# Fitting a nanobody to the acidic flank of CopZ

A surface rich in glutamate and aspartate is an awkward place to bind. Its carboxylates are comfortable in water, so a binder that covers them must offer charges or hydrogen bonds in return, while finding enough nonpolar surface to rest against. That is the problem on one flank of CopZ, a copper chaperone from Paenibacillaceae, where a helix runs beside a small β-sheet.

The target sequence: MEVTNMKANLIVEGMHCGGCAKKVETSVENVGASCEVDLASKSVAVEFDDNKVSLDEIKEAINKTGYKVN

The starting binder, a 125-residue nanobody: QVQLVESGGGSVQAGGSLRLSCAASGNIRSLKAMGWFRQGPGKEREGVASITRLFGRTYYTDSVKGRFTISQDNAKNTIYLQMNSLKPEDTAMYFCAGRTESSDYYDDPKDYDYWGRGTQVTVSS

Co-folded model of the target and the binder:
């Protein structure tokens, strides 16, 4: 089994607290990606299998939470 | 569903060095961070150092800054604690721990979901 995971760092506006970060984390995890949020830098690191989910799908999931991906 | 196995503990003279390892297996992609805690005789378990999986951000308790370094090798799913300039007060059981939730603080043992069995570090004067 080959495992080739993609990684990306996204800037997400509007996250001001841990609850905001949790909403974003949950949205990314629901589409099958791993993530880590850093509130201070407004950064969301994502790791995903690009055969199962695209970066665009991850961005769309985050945008649906109401927090805007740049 | 995550197993953590520590190694590298032992006895050294003050001023010496040790390197602890903690290998993670199982559902390791659920982990947001891993870290080291320690518990000395008659003391509560305290955070020593932690590292986040994706960004690799590190956190240290004040008493070890400049002496201890946490690192990770994501290809081996392993974290390390390089302990230099060891002091008798560093004597403790050292535990590897893993957590599945992000936080602003990484030093509270109640926030960690998985724990190793511990490895003893003894520093003699």
């Amino acid at each position: 089994m080959e495992v080739t995971n993609m990684k990306a760092n996204l800037i997400v506006e509007g996250m001001h607290c841990g609850g905001c970060a949790k909403k974003v984390e949950t949205s990314v995890e629901n589409v099958g990606a791993s993530c880590e949020v850093d509130l201070a830098s407004k950064s969301v690191a994502v790791e995903f299998d690009d055969n199962k989910v695209s970066l665009d799908e991850i961005k769309e999931a985050i945008n649906k939470t109401g927090y805007k991906v740049n | 569903q995550v197993q953590l196995v520590e190694s590298g503990g032992g006895s050294v003279q003050a001023g010496g060095s040790l390197r602890l390892s903690c290998a993670a297996s199982g559902n390791i992609r659920s982990l947001k961070a891993m870290g080291w805690f320690r518990q000395g005789p008659g003391k509560e378990r305290e955070g020593v150092a932690s590292i986040t999986r994706l960004f690799g951000r590190t956190y240290y308790t004040d008493s070890v800054k400049g002496r201890f370094t946490i690192s990770q090798d994501n290809a081996k799913n392993t974290i390390y604690l390089q302990m230099n300039s060891l002091k008798p007060e560093d004597t403790a059981m050292y535990f590897c721990a893993g957590r599945t939730e992000s936080s602003d603080y990484y030093d509270d043992p109640k926030d960690y979901d998985y724990w190793g069995r511990g490895t003893q570090v003894t520093v003699s004067s």

Numbering runs sequentially along each chain rather than following an antibody scheme. Every structure and binding change here comes from computer prediction, with nothing measured in the lab.

In the starting model, the binder's CDR2 lies along the target's sheet. Binder residues T52, L54 and F55 gather around target E36, while R53 and R57 pair with target E47 and D38. From CDR1, K32 reaches target E29 and the backbone of C35. From CDR3, E101 and S102 meet K22 and E25 on the target's helix. Each mutant is built on the working design, the best so far, and all substitutions are in the binder.

## 1. K32R + F55Q + E101D

Adding K32R + F55Q + E101D is expected to make binding weaker. The model cannot place this mutant reliably. Both charges survive, but their reach toward target E29 and K22 changes, and a polar amide replaces the ring lying across the target's sheet. Any of these could be responsible.

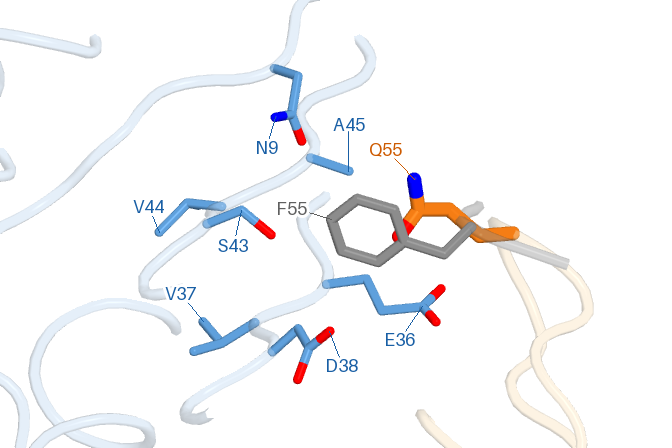
F55Q near target E36, V37, D38, S43 and A45, with the old side chain in gray, the new one in orange and target residues in blue. Throughout, dashed lines are the polar contacts of just the one model drawn; only those that persist from model to model count as bonds in the text.

## 2. T52E + L54F + D104E

After T52E + L54F + D104E, the binder is predicted to bind more loosely, and no dependable pose emerges. T52 hydrogen-bonds to target E36, so glutamate here would bring like charges together. That is a plausible culprit, though L54 also grows bulkier against the sheet and CDR3's D104, which has no steady partner, lengthens.

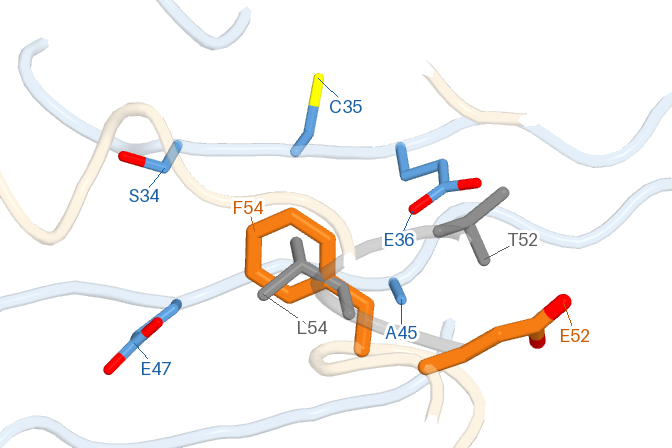
L54F and T52E beside target S34, C35, E36, A45 and E47.

## 3. L54Y + F55G + S102V

The L54Y + F55G + S102V variant is predicted to perform worse than the working design. Its placement is uncertain. Tyrosine enlarges one sheet-facing side chain, glycine removes its neighbor, and valine lacks the hydroxyl that bonds to target E25. Their effects cannot be separated.

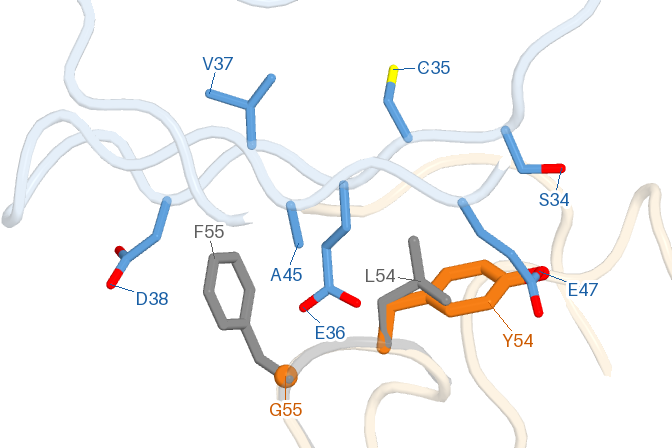
L54Y and F55G near target C35, E36, D38, A45 and E47, with the mutant laid onto the earlier pose.

## 4. S102P

S102P is expected to weaken binding, and it leaves no convincing complex. Proline gives up the hydrogen bond to target E25 and restricts the CDR3 backbone, apparently without compensation in this setting.

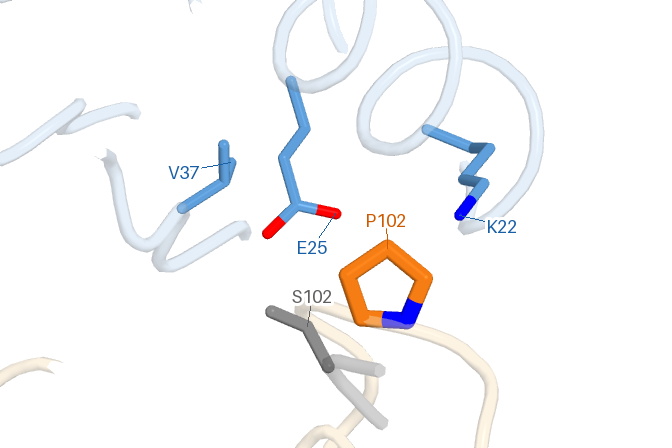
S102P with target K22, E25 and V37.

## 5. K32H

After K32H, the binder is predicted to hold on more loosely. The model no longer settles on a pose. Histidine is shorter than lysine and mostly uncharged, so it probably cannot sustain the salt bridge to target E29 that this arrangement uses.

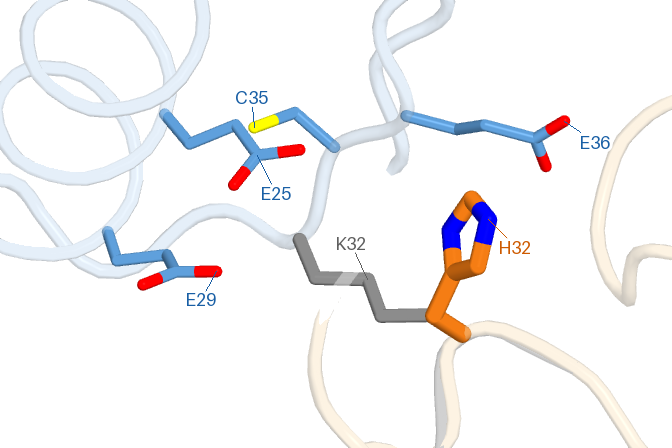
K32H near target E25, E29, C35 and E36, with the mutant laid onto the earlier pose.

## 6. R53T + L54R + F55N

Against CopZ, R53T + L54R + F55N is predicted to fall short of the working design, with no trustworthy placement. The positive charge that pairs with target E47 moves one position along, and both greasy CDR2 side chains turn polar. Losing that nonpolar cover may matter, but no substitution is isolated.

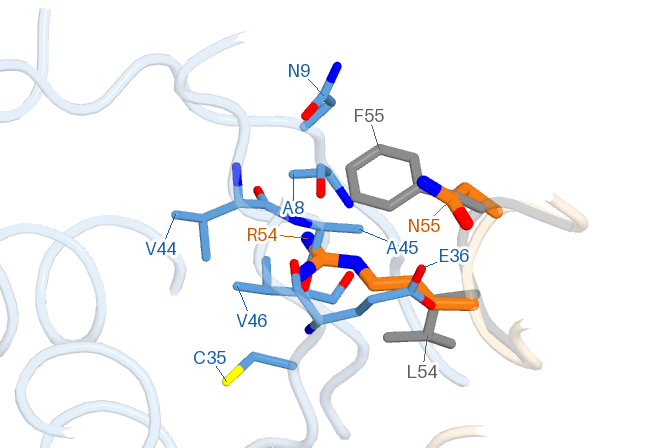
F55N and L54R near target N9, C35, E36 and A45, with the mutant laid onto the earlier pose.

## 7. K32P

Adding K32P makes the computed binding weaker, and the pose becomes unresolved. Proline can neither pair with target E29 nor donate a hydrogen bond to the C35 backbone. It may also distort CDR1.

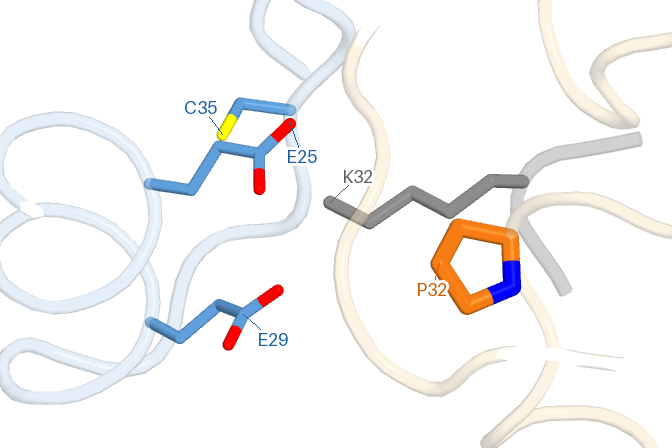
K32P with target E25, E29 and C35.

## 8. T52I

With T52I, the binder is expected to bind more loosely and has no well-defined position. Isoleucine keeps threonine's branched shape but is larger and has no hydroxyl. That suggests target E36 needs a small hydrogen-bonding partner here.

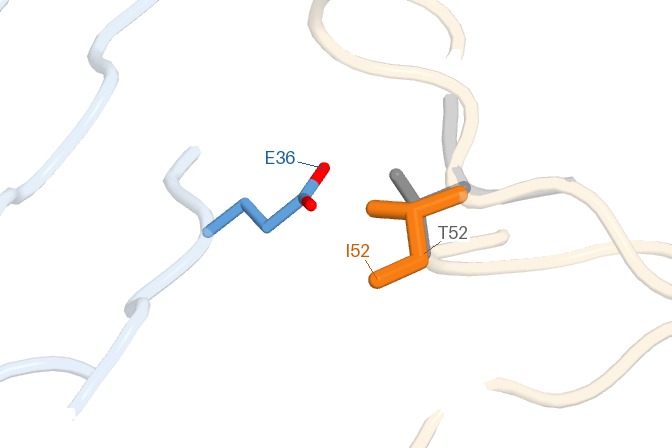
T52I beside target E36, with the mutant laid onto the earlier pose.

## 9. F55L

The F55L variant is predicted to outperform the working design. Leucine keeps the backbone hydrogen bond to target E36 and still touches E36, D38 and A45, while letting go of V37 and S43. The binder's neighboring L54 now reaches target S34. A smaller nonpolar side chain may let CDR2 sit more comfortably on the sheet. F55L is carried forward.

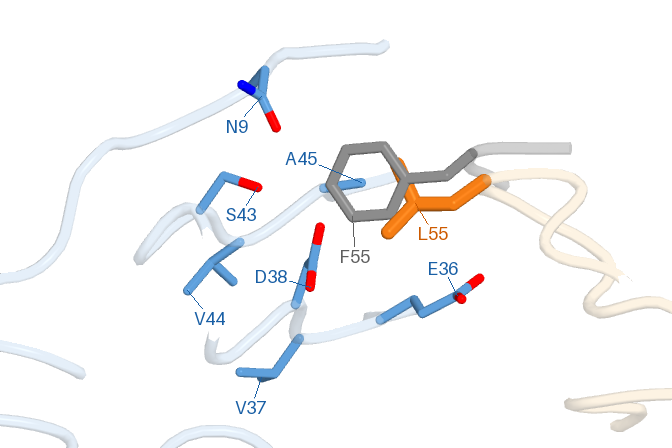
F55L with target E36, V37, D38, S43 and A45.

## 10. D104F

D104F is expected to loosen binding, and the model loses its certainty about the complex. The aspartate has no steady target partner, so the contacts do not explain this result.

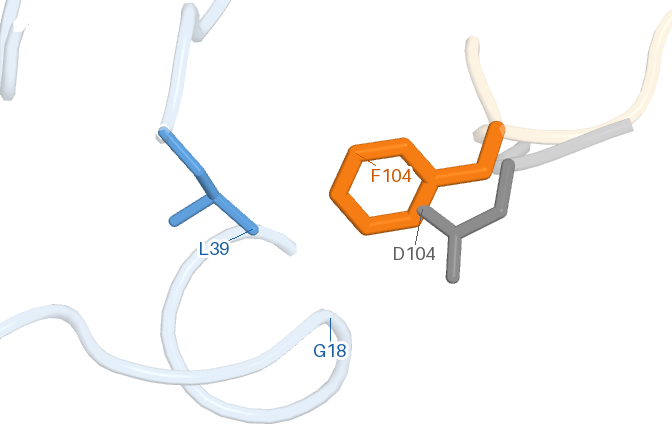
D104F near target G18 and L39.

## 11. T100N

After T100N, the predicted binding is weaker, with no clear pose. T100, in CDR3, makes no lasting contact with the target either. An effect on loop shape is possible, but that is a guess.

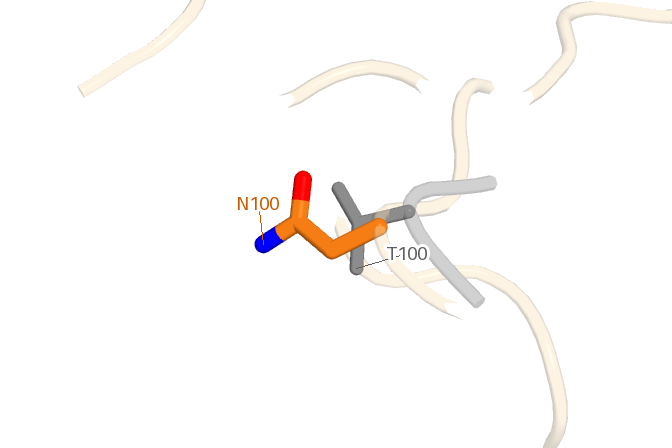
T100N, with no target residue close enough to be drawn.

## 12. K32H

Tried with L55 in place, K32H is predicted to do worse than the working design. Here the lysine forms salt bridges with target E25 and E29 and bonds to the C35 backbone. Histidine trades all of that for contact with target E36, while binder R29 gains a hydrogen bond to target N5. The exchange appears not to cover the lost charge pairing.

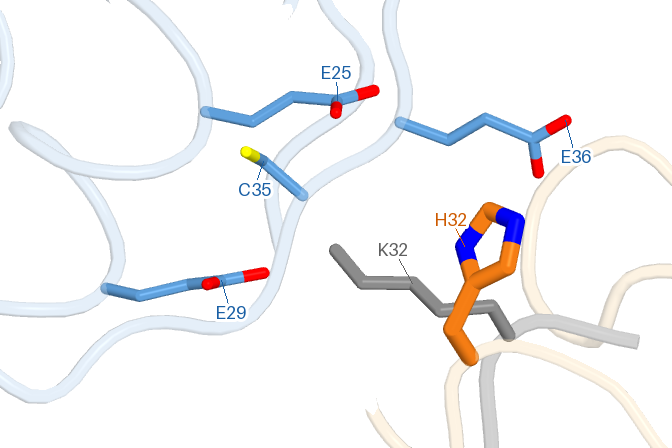
K32H with target E25, E29, C35 and E36.

## 13. R29N

Adding R29N makes the modelled binding weaker. This CDR1 arginine only grazes target N5, S34 and E47, and asparagine still brushes the latter two. However, binder K32 loses its salt bridge to target E25. The arginine may help indirectly, by positioning the loop or adding positive charge near an acidic surface.

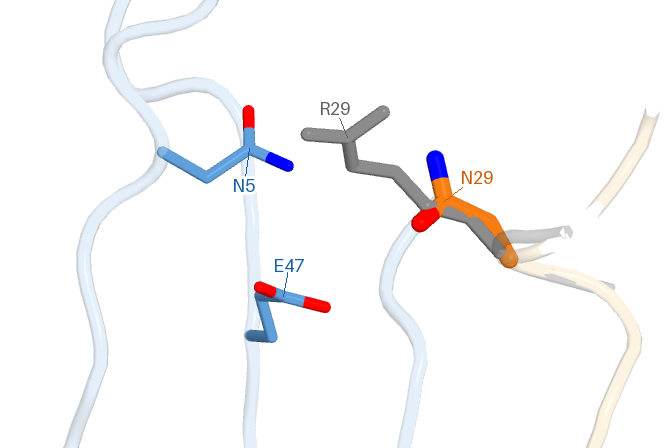
R29N near target N5 and E47.

## 14. R57F

After R57F, the binder is expected to bind far more loosely and cannot be placed with confidence. In the working design, R57 forms salt bridges with target E36 and D38 and hydrogen-bonds to the V37 backbone. A phenyl ring can do none of this, which probably explains the large loss.

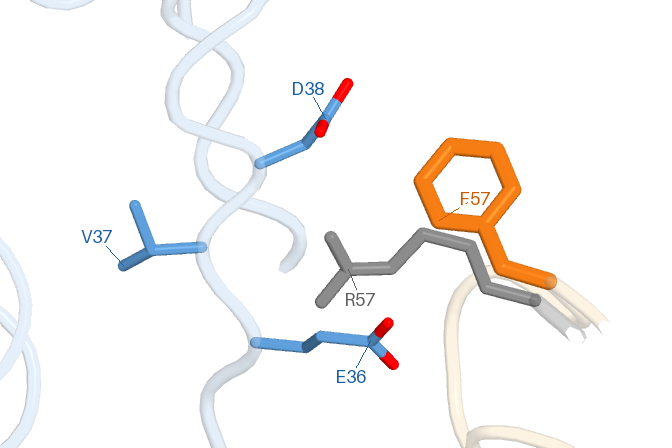
R57F with target E36, V37 and D38.

## 15. S102D

The S102D variant is predicted to fare far worse than the working design, and its pose is undetermined. A hydroxyl that bonds to target E25 becomes a carboxylate, probably turning attraction into repulsion.

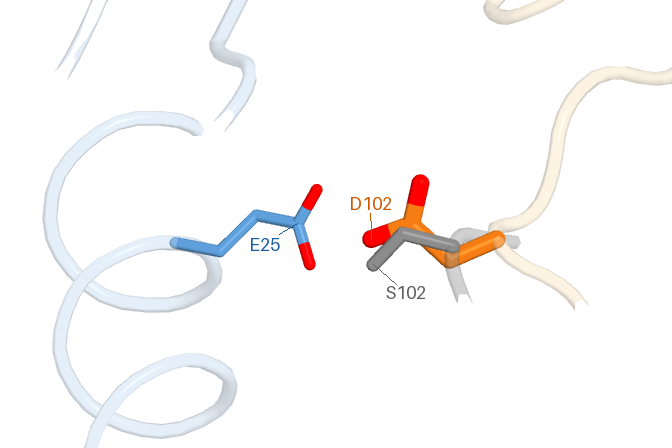
S102D beside target E25.

## 16. T52K

T52K is expected to make binding much weaker, with no stable placement. Lysine looks like a natural partner for target E36, but threonine already sits directly against that residue. As with isoleucine, the likely trouble is a larger side chain without the well-placed hydroxyl.

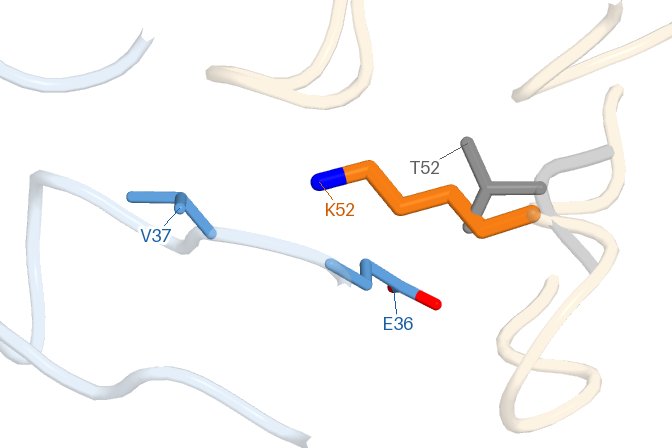
T52K with target E36 and V37.

## 17. K32H + T100N + S102P

After K32H + T100N + S102P, the binder is predicted to bind more tightly. Each substitution was unfavorable alone, although S102P was tried only before F55L. Together they shift the pose.

H32 gives up lysine's salt bridges and its bond to the C35 backbone, instead hydrogen-bonding to target E25 and leaning on E36. P102 exchanges serine's hydrogen bond for a seat against target A21, K22, E25 and V37. The backbones of N100 and binder S30 now bond to target K22. Binder E101 touches target G18, and D104 bonds to the backbone of target A40, while R53 loses its salt bridge to target E47.

One reading is that histidine takes over E25, freeing position 102 to offer a nonpolar ring between helix and sheet. The gain belongs to the combination, and all three substitutions join the working design.

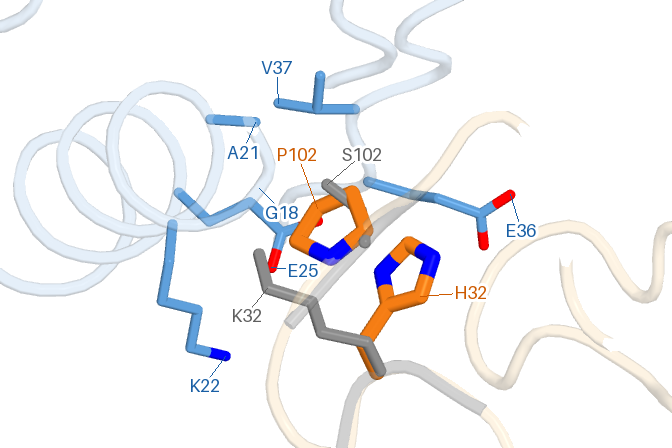
S102P and K32H with target A21, K22, E25, E36 and V37, with the old binder laid onto the new pose.

## 18. H32K

The H32K variant is predicted to perform far worse than the working design, and no reliable pose remains. Restoring lysine removes the ring that bonds to target E25 and rests on E36. The better residue at 32 thus seems to depend on context: lysine with T100 and S102, histidine with N100 and P102.

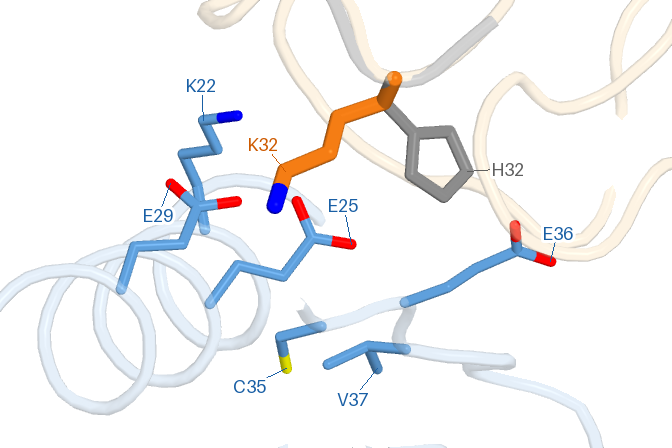
H32K near target K22, E25, E29 and E36, with the mutant laid onto the earlier pose.

## 19. L55V

Adding L55V is expected to make binding tighter. Valine keeps both the backbone hydrogen bond and the close contact with target E36, but no longer reaches A45. Binder R53 gains a backbone hydrogen bond to E36, and P102 extends its contact to target L39. Trimming this side chain again may let the surrounding loops settle closer. L55V is kept.

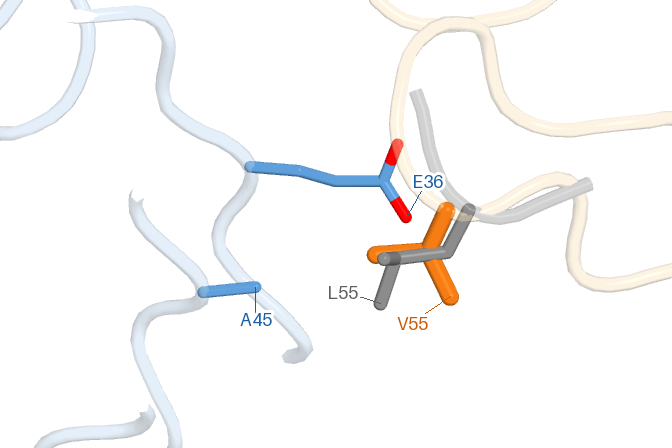
L55V with target E36 and A45.

## The resulting design

The best design overall is mutant 19, which differs from the start by K32H + F55V + T100N + S102P. It is predicted to bind far better than the starting nanobody, though confidence in its modelled interface is only moderate.

Its sequence: QVQLVESGGGSVQAGGSLRLSCAASGNIRSLHAMGWFRQGPGKEREGVASITRLVGRTYYTDSVKGRFTISQDNAKNTIYLQMNSLKPEDTAMYFCAGRNEPSDYYDDPKDYDYWGRGTQVTVSS

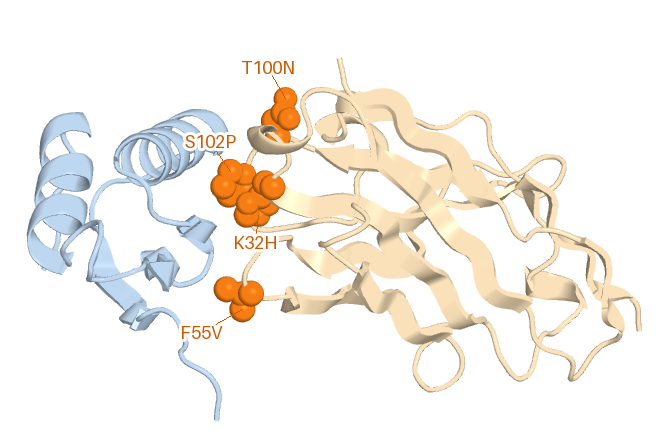
The final complex, with the target in pale blue, the binder in pale orange and the side chains that differ from the start as orange spheres.

## What this target wants

The predictions favor an interface centered on target E36, held by the backbone of binder residues 53 to 55 and a small hydroxyl-bearing threonine at 52. Along the sheet they favor leucine at 54, which was never varied alone, a compact nonpolar side chain at 55, and arginine at 57 to pair with target D38.

At the helix they favor H32, N100 and P102 as a set: histidine to bond with target E25, proline to nestle between helix and sheet, and backbone hydrogen bonds from positions 30 and 100 to target K22.

They disfavor larger residues at 52, an acid at 102 facing target E25, and an aromatic replacement for R57 or D104. Positive charge is no general answer to this acidic surface, since lysine is unfavorable at 52 and, once the pose has shifted, at 32.